Client: The target is a bacterial DUF1659 domain-containing protein.

Target sequence: MALQSLPYNSRLILRVQIGVQSGNPVLRNRSFNNVKPNAPDEAVYVVAQTLGNLQKYPVVKVVRTNDEELVEV

Starting nanobody, numbered sequentially along its chain: EVQLLESGGGLVQPGGSLRLSCAASGFTFEDASMSWVRQAPGKGPEWVSAIYDVVRATDYADSVKGRFTISRDNSKNTLYLQMNSLRAEDTAVYYCAKLDVRKGPPFDYRGQGTLVTVSS

Consultant: Every structure and binding effect here is computed, not measured.

Client: Rank D108M against the starting nanobody: which binds the target more strongly?

Consultant: The binder's Asp108, in CDR3, has no lasting contact with the target. The variant is predicted to be stronger and becomes the running best. Met108 grazes target Leu54, while binder Pro106 gains packing against target Thr50 and Asn53. A nonpolar side chain probably suits the neighborhood of that leucine better than a charged one.

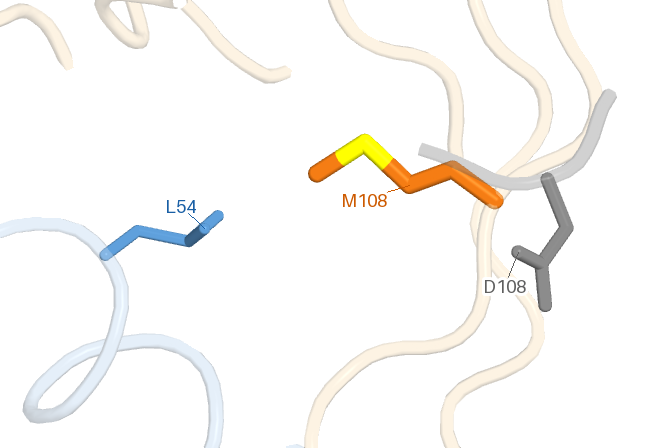
D108M near target Leu54, with the old binder overlaid on the new pose: old side chain gray, new orange, target residues blue. In every panel, a dashed line is a polar contact in that particular model; the text goes by what most predictions agree on, which may be fewer bonds.

Client: Is this a worse binder after D31I and L99I together?

Consultant: Binder Asp31, in CDR1, brushes target Lys36, and Leu99, in CDR3, brushes target Leu54. No, it is predicted to bind better, and both swaps are kept. Ile31 has no stable contact, while Ile99 lightly meets target Thr50 and Leu54. Binder Met108 now rests against that leucine, though binder Val101 loses its packing on target Thr50. CDR3 may fit the helix better, but neither swap can be credited alone.

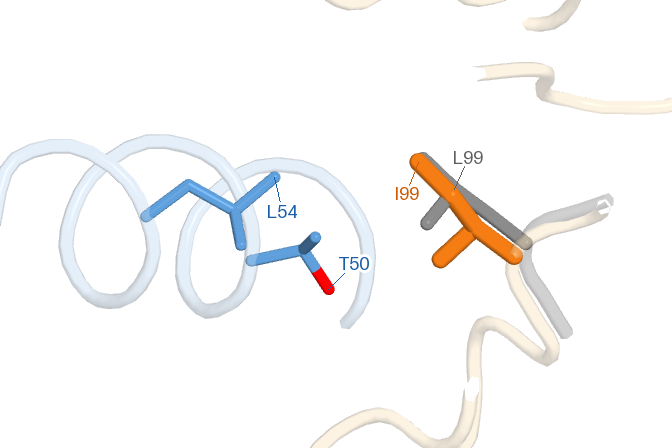
L99I beside target Thr50 and Leu54.

Client: Does R102G leave affinity intact?

Consultant: Arg102, in the binder's CDR3, has no regular partner on the target. No, predicted affinity drops sharply. Gly102 skims target Val46, and binder Met108 loses its packing against target Leu54. Glycine's flexibility may unsettle the loop.

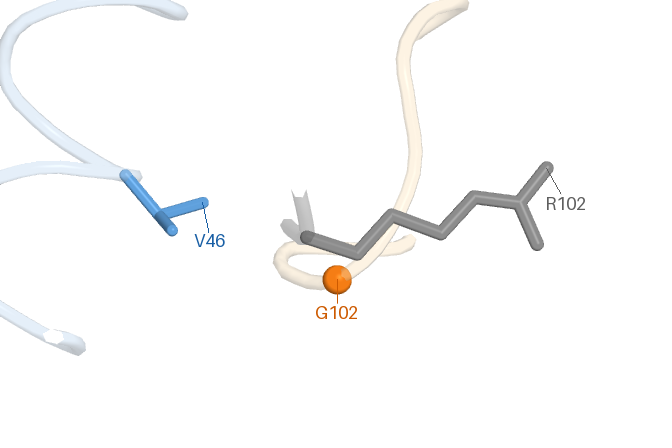
R102G near target Val46.

Client: Evaluate the effect of R102E on affinity.

Consultant: This reverses the charge of the same unpartnered arginine. Computed affinity decreases. Glu102 makes no lasting contact either, so the contacts leave the loss unexplained.

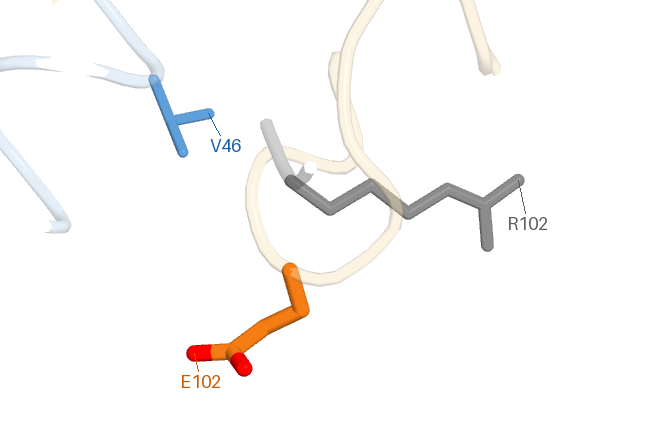
R102E with target Val46.

Client: Tell me whether the D53V variant gains or loses affinity.

Consultant: Binder Asp53, in CDR2, forms a salt bridge with target Lys36. The variant is predicted to lose affinity. Val53 only grazes the lysine, and binder Tyr52 loses its packing on target Thr50, although binder Arg56 gains a hydrogen bond to the backbone of target Val35. In this design, the lost contacts may outweigh the new one.

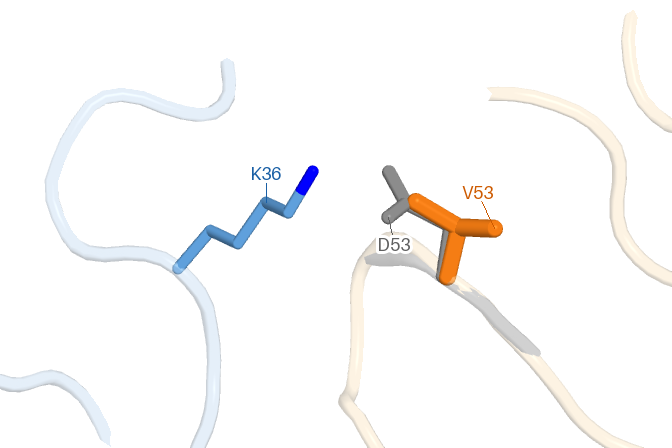
D53V beside target Lys36.

Client: Is binding worse or better with R102I?

Consultant: This returns to binder Arg102, which lacks a stable contact. Much worse, by prediction. Ile102 brushes target Glu42, and binder Arg56 gains a hydrogen bond to the backbone of target Val35. All three replacements fall short, but charge reversal costs least, so charge alone is an unlikely explanation. Arginine may help shape the loop.

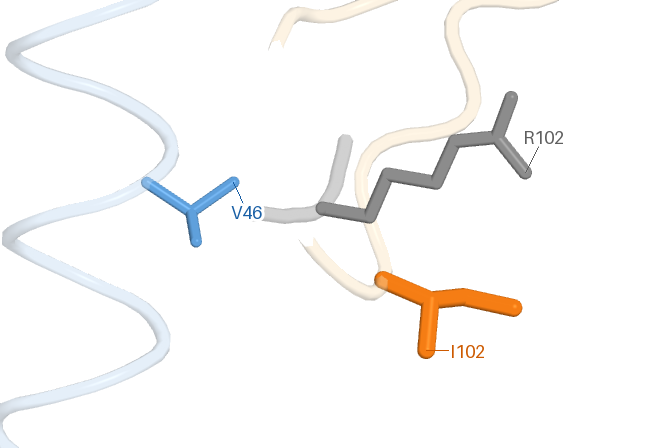
R102I near target Val46.

Client: Rank K103S against the running best: which binds more strongly?

Consultant: Lys103, next along the binder's CDR3, also has no consistent contact. The running best is predicted to bind more strongly. Ser103 just reaches target Val46, which does not account for the decline.

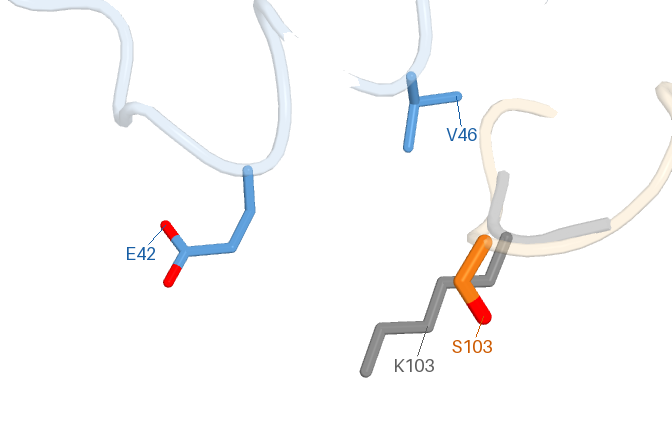
K103S with target Glu42 and Val46.

Client: Is the nanobody a worse binder after R56G?

Consultant: Binder Arg56, in CDR2, lies against target Asn34 and Lys36 and hydrogen-bonds to the Asn34 backbone. Yes, it is predicted to bind far worse. The variant cannot be placed reliably on the target, so its contacts are unknown. Glycine removes the side chain that holds this target loop and may also loosen CDR2.

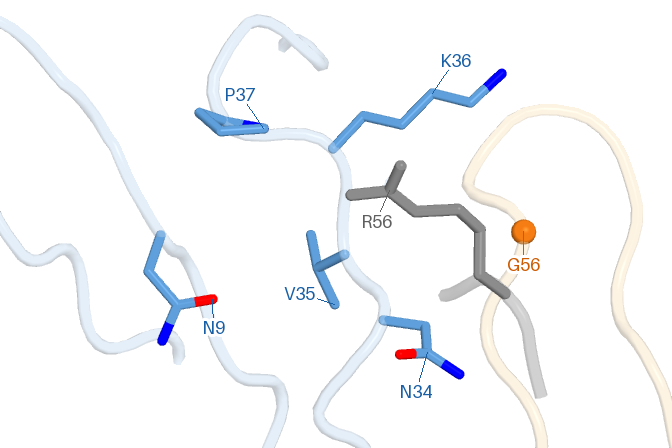
R56G with target Asn9 and Asn34 through Pro37.

Client: Does Y52L leave affinity intact?

Consultant: The binder's Tyr52, in CDR2, covers Val47, Thr50 and Leu51 on the target helix. No, modelled affinity drops steeply. Leu52 retains only Leu51, and a new salt bridge between binder Asp62 and target Arg28 does not compensate. Leucine is hydrophobic too, but probably cannot span the surface that the aromatic ring does.

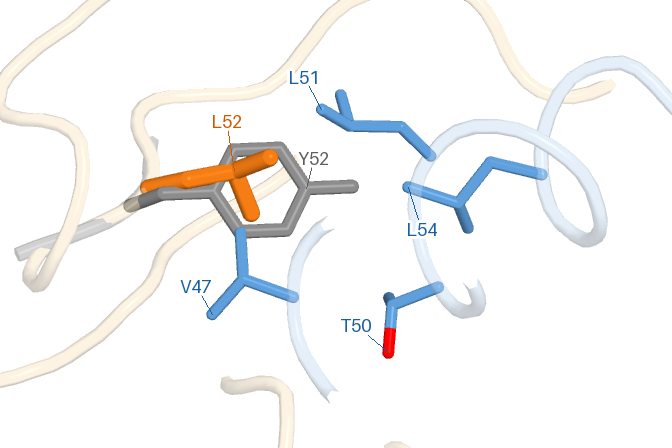
Y52L against target Val47, Thr50, Leu51 and Leu54.

Client: Evaluate the effect of D53R and R56G together.

Consultant: Binder Asp53 pairs with target Lys36, while binder Arg56 holds target Asn34 and Lys36. Predicted affinity decreases greatly, and no dependable bound structure emerges. Arg53 might repel the lysine, but R56G alone already causes a large loss, so this round says little about D53R.

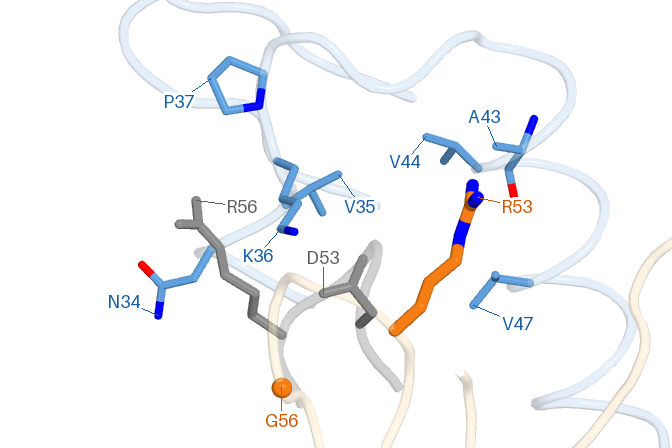
D53R and R56G overlaid on the earlier design's pose, with target Asn34 through Pro37, Ala43, Val44 and Val47.

Client: Tell me whether D53E gains or loses affinity.

Consultant: This lengthens the binder's acidic partner for target Lys36 by one carbon. It loses a great deal of predicted affinity. Glu53 still forms the salt bridge, so the contacts offer no explanation. Perhaps the longer side chain fits this part of CDR2 poorly.

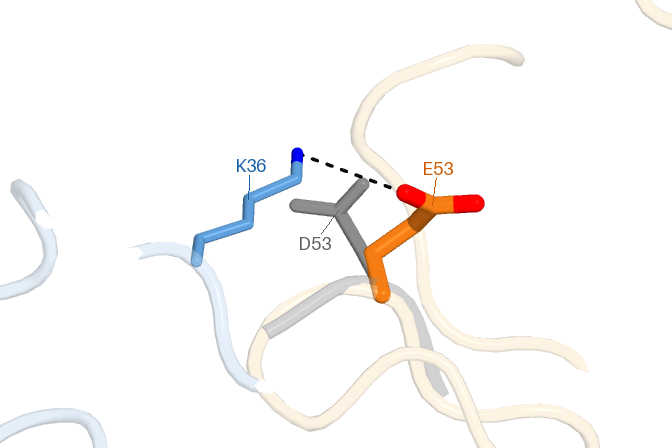
D53E beside target Lys36.

Client: Is binding worse or better with V55I?

Consultant: Binder Val55, in CDR2, nestles among target Phe32, Val35 and Val47. Better, according to the prediction, so the swap joins the running best. Ile55 meets the same residues, and its extra carbon probably fills this hydrophobic pocket more fully while preserving valine's branched shape.

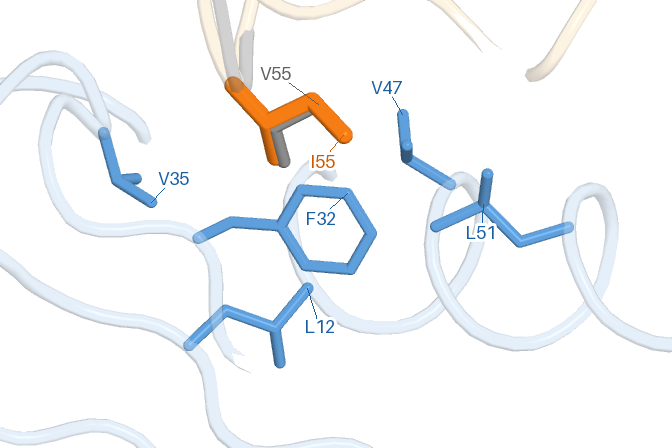
V55I among target Leu12, Phe32, Val35, Val47 and Leu51.

Client: Rank R56G against this new running best: which binds more strongly?

Consultant: Binder Arg56 still rests on target Asn34 and Lys36 and bonds to the Asn34 backbone. The running best is predicted to be far stronger. Again the variant has no trustworthy placement, suggesting that binder Ile55 cannot make up for the missing arginine.

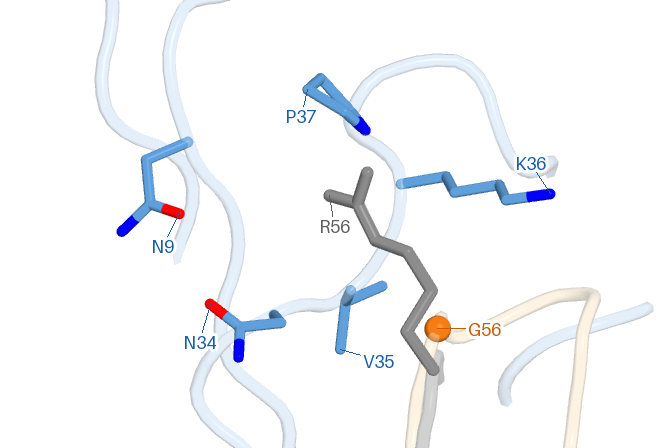
R56G near target Asn9 and Asn34 through Pro37.

Client: Is it a worse binder after V101I?

Consultant: Binder Val101, in CDR3, leans on target Val47. No, it is expected to bind about the same, and valine stays. Ile101 reaches target Val46 as well as Val47, but the added contact seems to bring no net benefit.

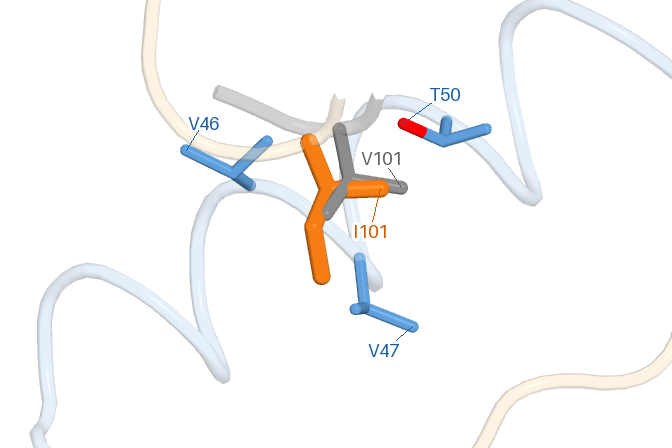
V101I with target Val46, Val47 and Thr50.

Client: Do V54T and P106L together leave affinity intact?

Consultant: Binder Val54, in CDR2, shares a backbone hydrogen bond with target Lys36 and sits against target Ala43, Val44 and Val47. Pro106, in CDR3, covers target Thr50, Asn53 and Leu54. No, predicted affinity drops. Thr54 keeps valine's contacts, while Leu106 loses target Thr50. The cost could come from a hydroxyl in a nonpolar patch or from replacing proline; this round cannot separate them.

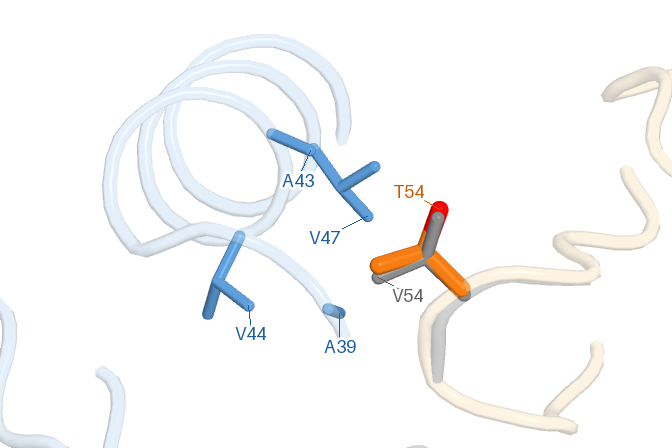
V54T among target Ala39, Ala43, Val44 and Val47.

Client: Evaluate the effect of A50M on affinity.

Consultant: Binder Ala50, in CDR2, makes only glancing contact with target Leu54. Computed affinity decreases sharply. Met50 presses against that leucine, and binder Arg56 gains a hydrogen bond to the backbone of target Val35. However, binder Met108 loses its packing on target Leu54, as does binder Pro106 on target Asn53. The added bulk probably crowds CDR3 away from the helix.

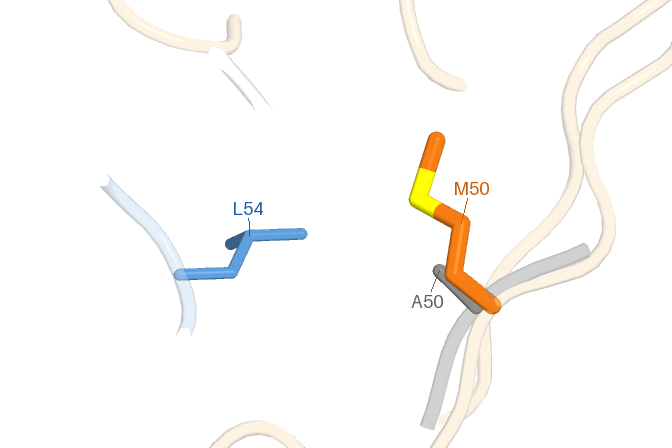
A50M beside target Leu54.

Client: Tell me whether D53V gains or loses affinity now that the binder has Ile55.

Consultant: Here binder Asp53 both lies against target Lys36 and forms a salt bridge with it. Neither; predicted affinity is about unchanged, and aspartate stays. Val53 merely brushes the lysine, while binder Arg56 gains a hydrogen bond to target Asn34. This time binder Tyr52 keeps its packing, which may help explain the milder result. The salt bridge appears dispensable in this setting.

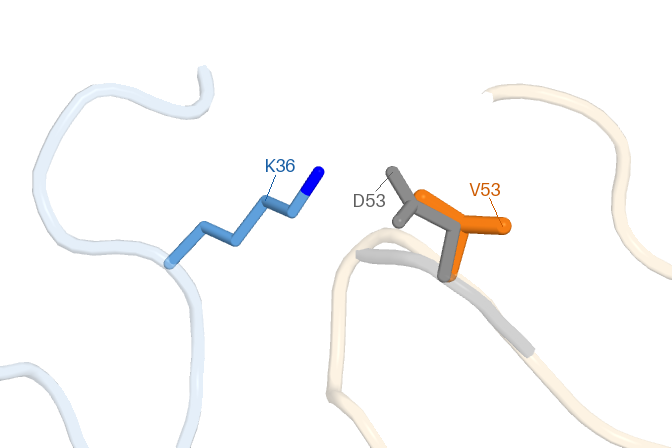
D53V with target Lys36.

Client: Is binding worse or better with P106L alone?

Consultant: Binder Pro106 rests on target Thr50, Asn53 and Leu54. Neither; modelled binding is about the same, so proline stays. Leu106 gives up target Thr50, but binder Pro105 picks it up. That points to V54T, alone or in combination, as the likely source of the earlier pair's loss.

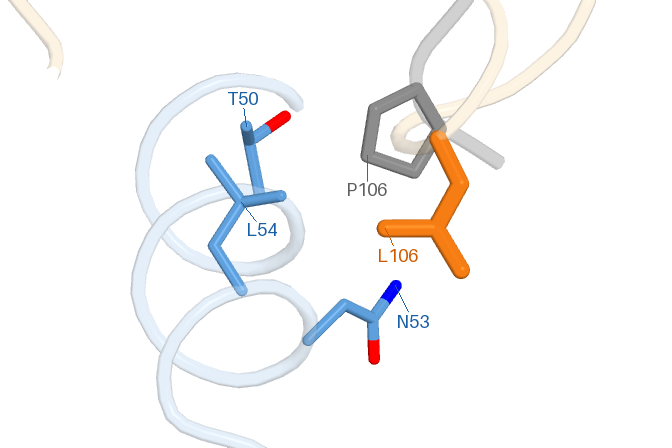
P106L against target Thr50, Asn53 and Leu54.

Client: Rank A57I against the running best: which binds more strongly?

Consultant: Binder Ala57, in CDR2, sits against target Phe32. The running best is predicted to be much stronger. Ile57 adds target Val47 and Leu51, but its neighbors rearrange. Binder Val54 loses its backbone hydrogen bond to target Lys36 and its packing on target Ala43. The backbones of binder Asp53 and Ile55 bond to that lysine instead, Asp53 stops packing against it, and Ile55 reaches target Ala39. The larger side chain likely pushes CDR2 out of its preferred alignment.

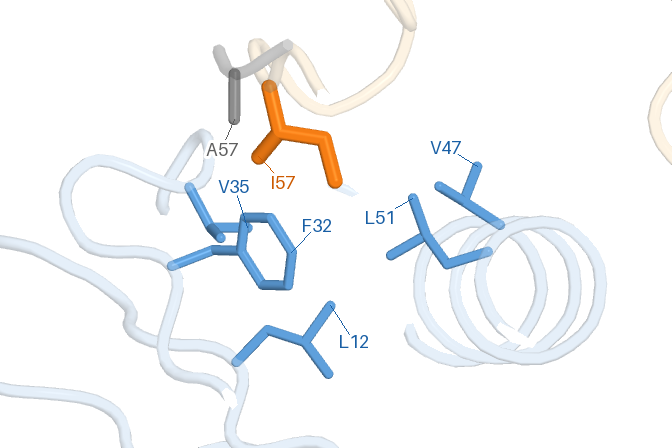
A57I among target Leu12, Phe32, Val35, Val47 and Leu51.

Client: Which design comes out best overall?

Consultant: The one carrying D31I, V55I, L99I and D108M. It is predicted to bind far better than the starting nanobody, and its interface is modelled with confidence.

Final sequence: EVQLLESGGGLVQPGGSLRLSCAASGFTFEIASMSWVRQAPGKGPEWVSAIYDVIRATDYADSVKGRFTISRDNSKNTLYLQMNSLRAEDTAVYYCAKIDVRKGPPFMYRGQGTLVTVSS

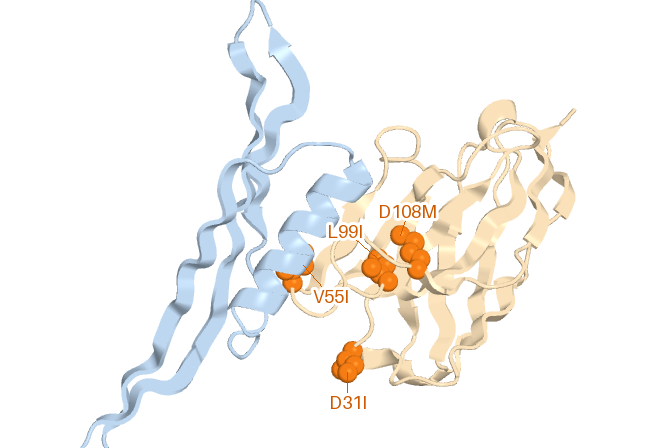
The final complex, with the target pale blue, the binder pale orange and side chains that differ from the start as orange spheres.

Client: What does this target want from a binder?

Consultant: The predictions favor a closely fitted CDR2: aromatic Tyr52 across the target helix, probably a nonpolar residue at 54, isoleucine at 55 in the pocket by target Phe32, and Arg56 holding the target's Asn34 loop. Aspartate is the safest choice at binder position 53, though valine is tolerated alongside Ile55.

In CDR3, they favor nonpolar side chains around target Leu54, with methionine at 108 and proline or leucine at 106. Valine or isoleucine serves at 101. Binder Trp47 and Tyr60 meet target Gln55, and binder Asp59 pairs with target Arg30, but no swap tests them.

The predictions argue against bulk at binder positions 50 and 57, leucine at 52, glutamate at 53 and glycine at 56. They also favor keeping binder Arg102 and Lys103, although neither has a lasting contact. Added packing seems most promising where it leaves the neighboring contacts in place.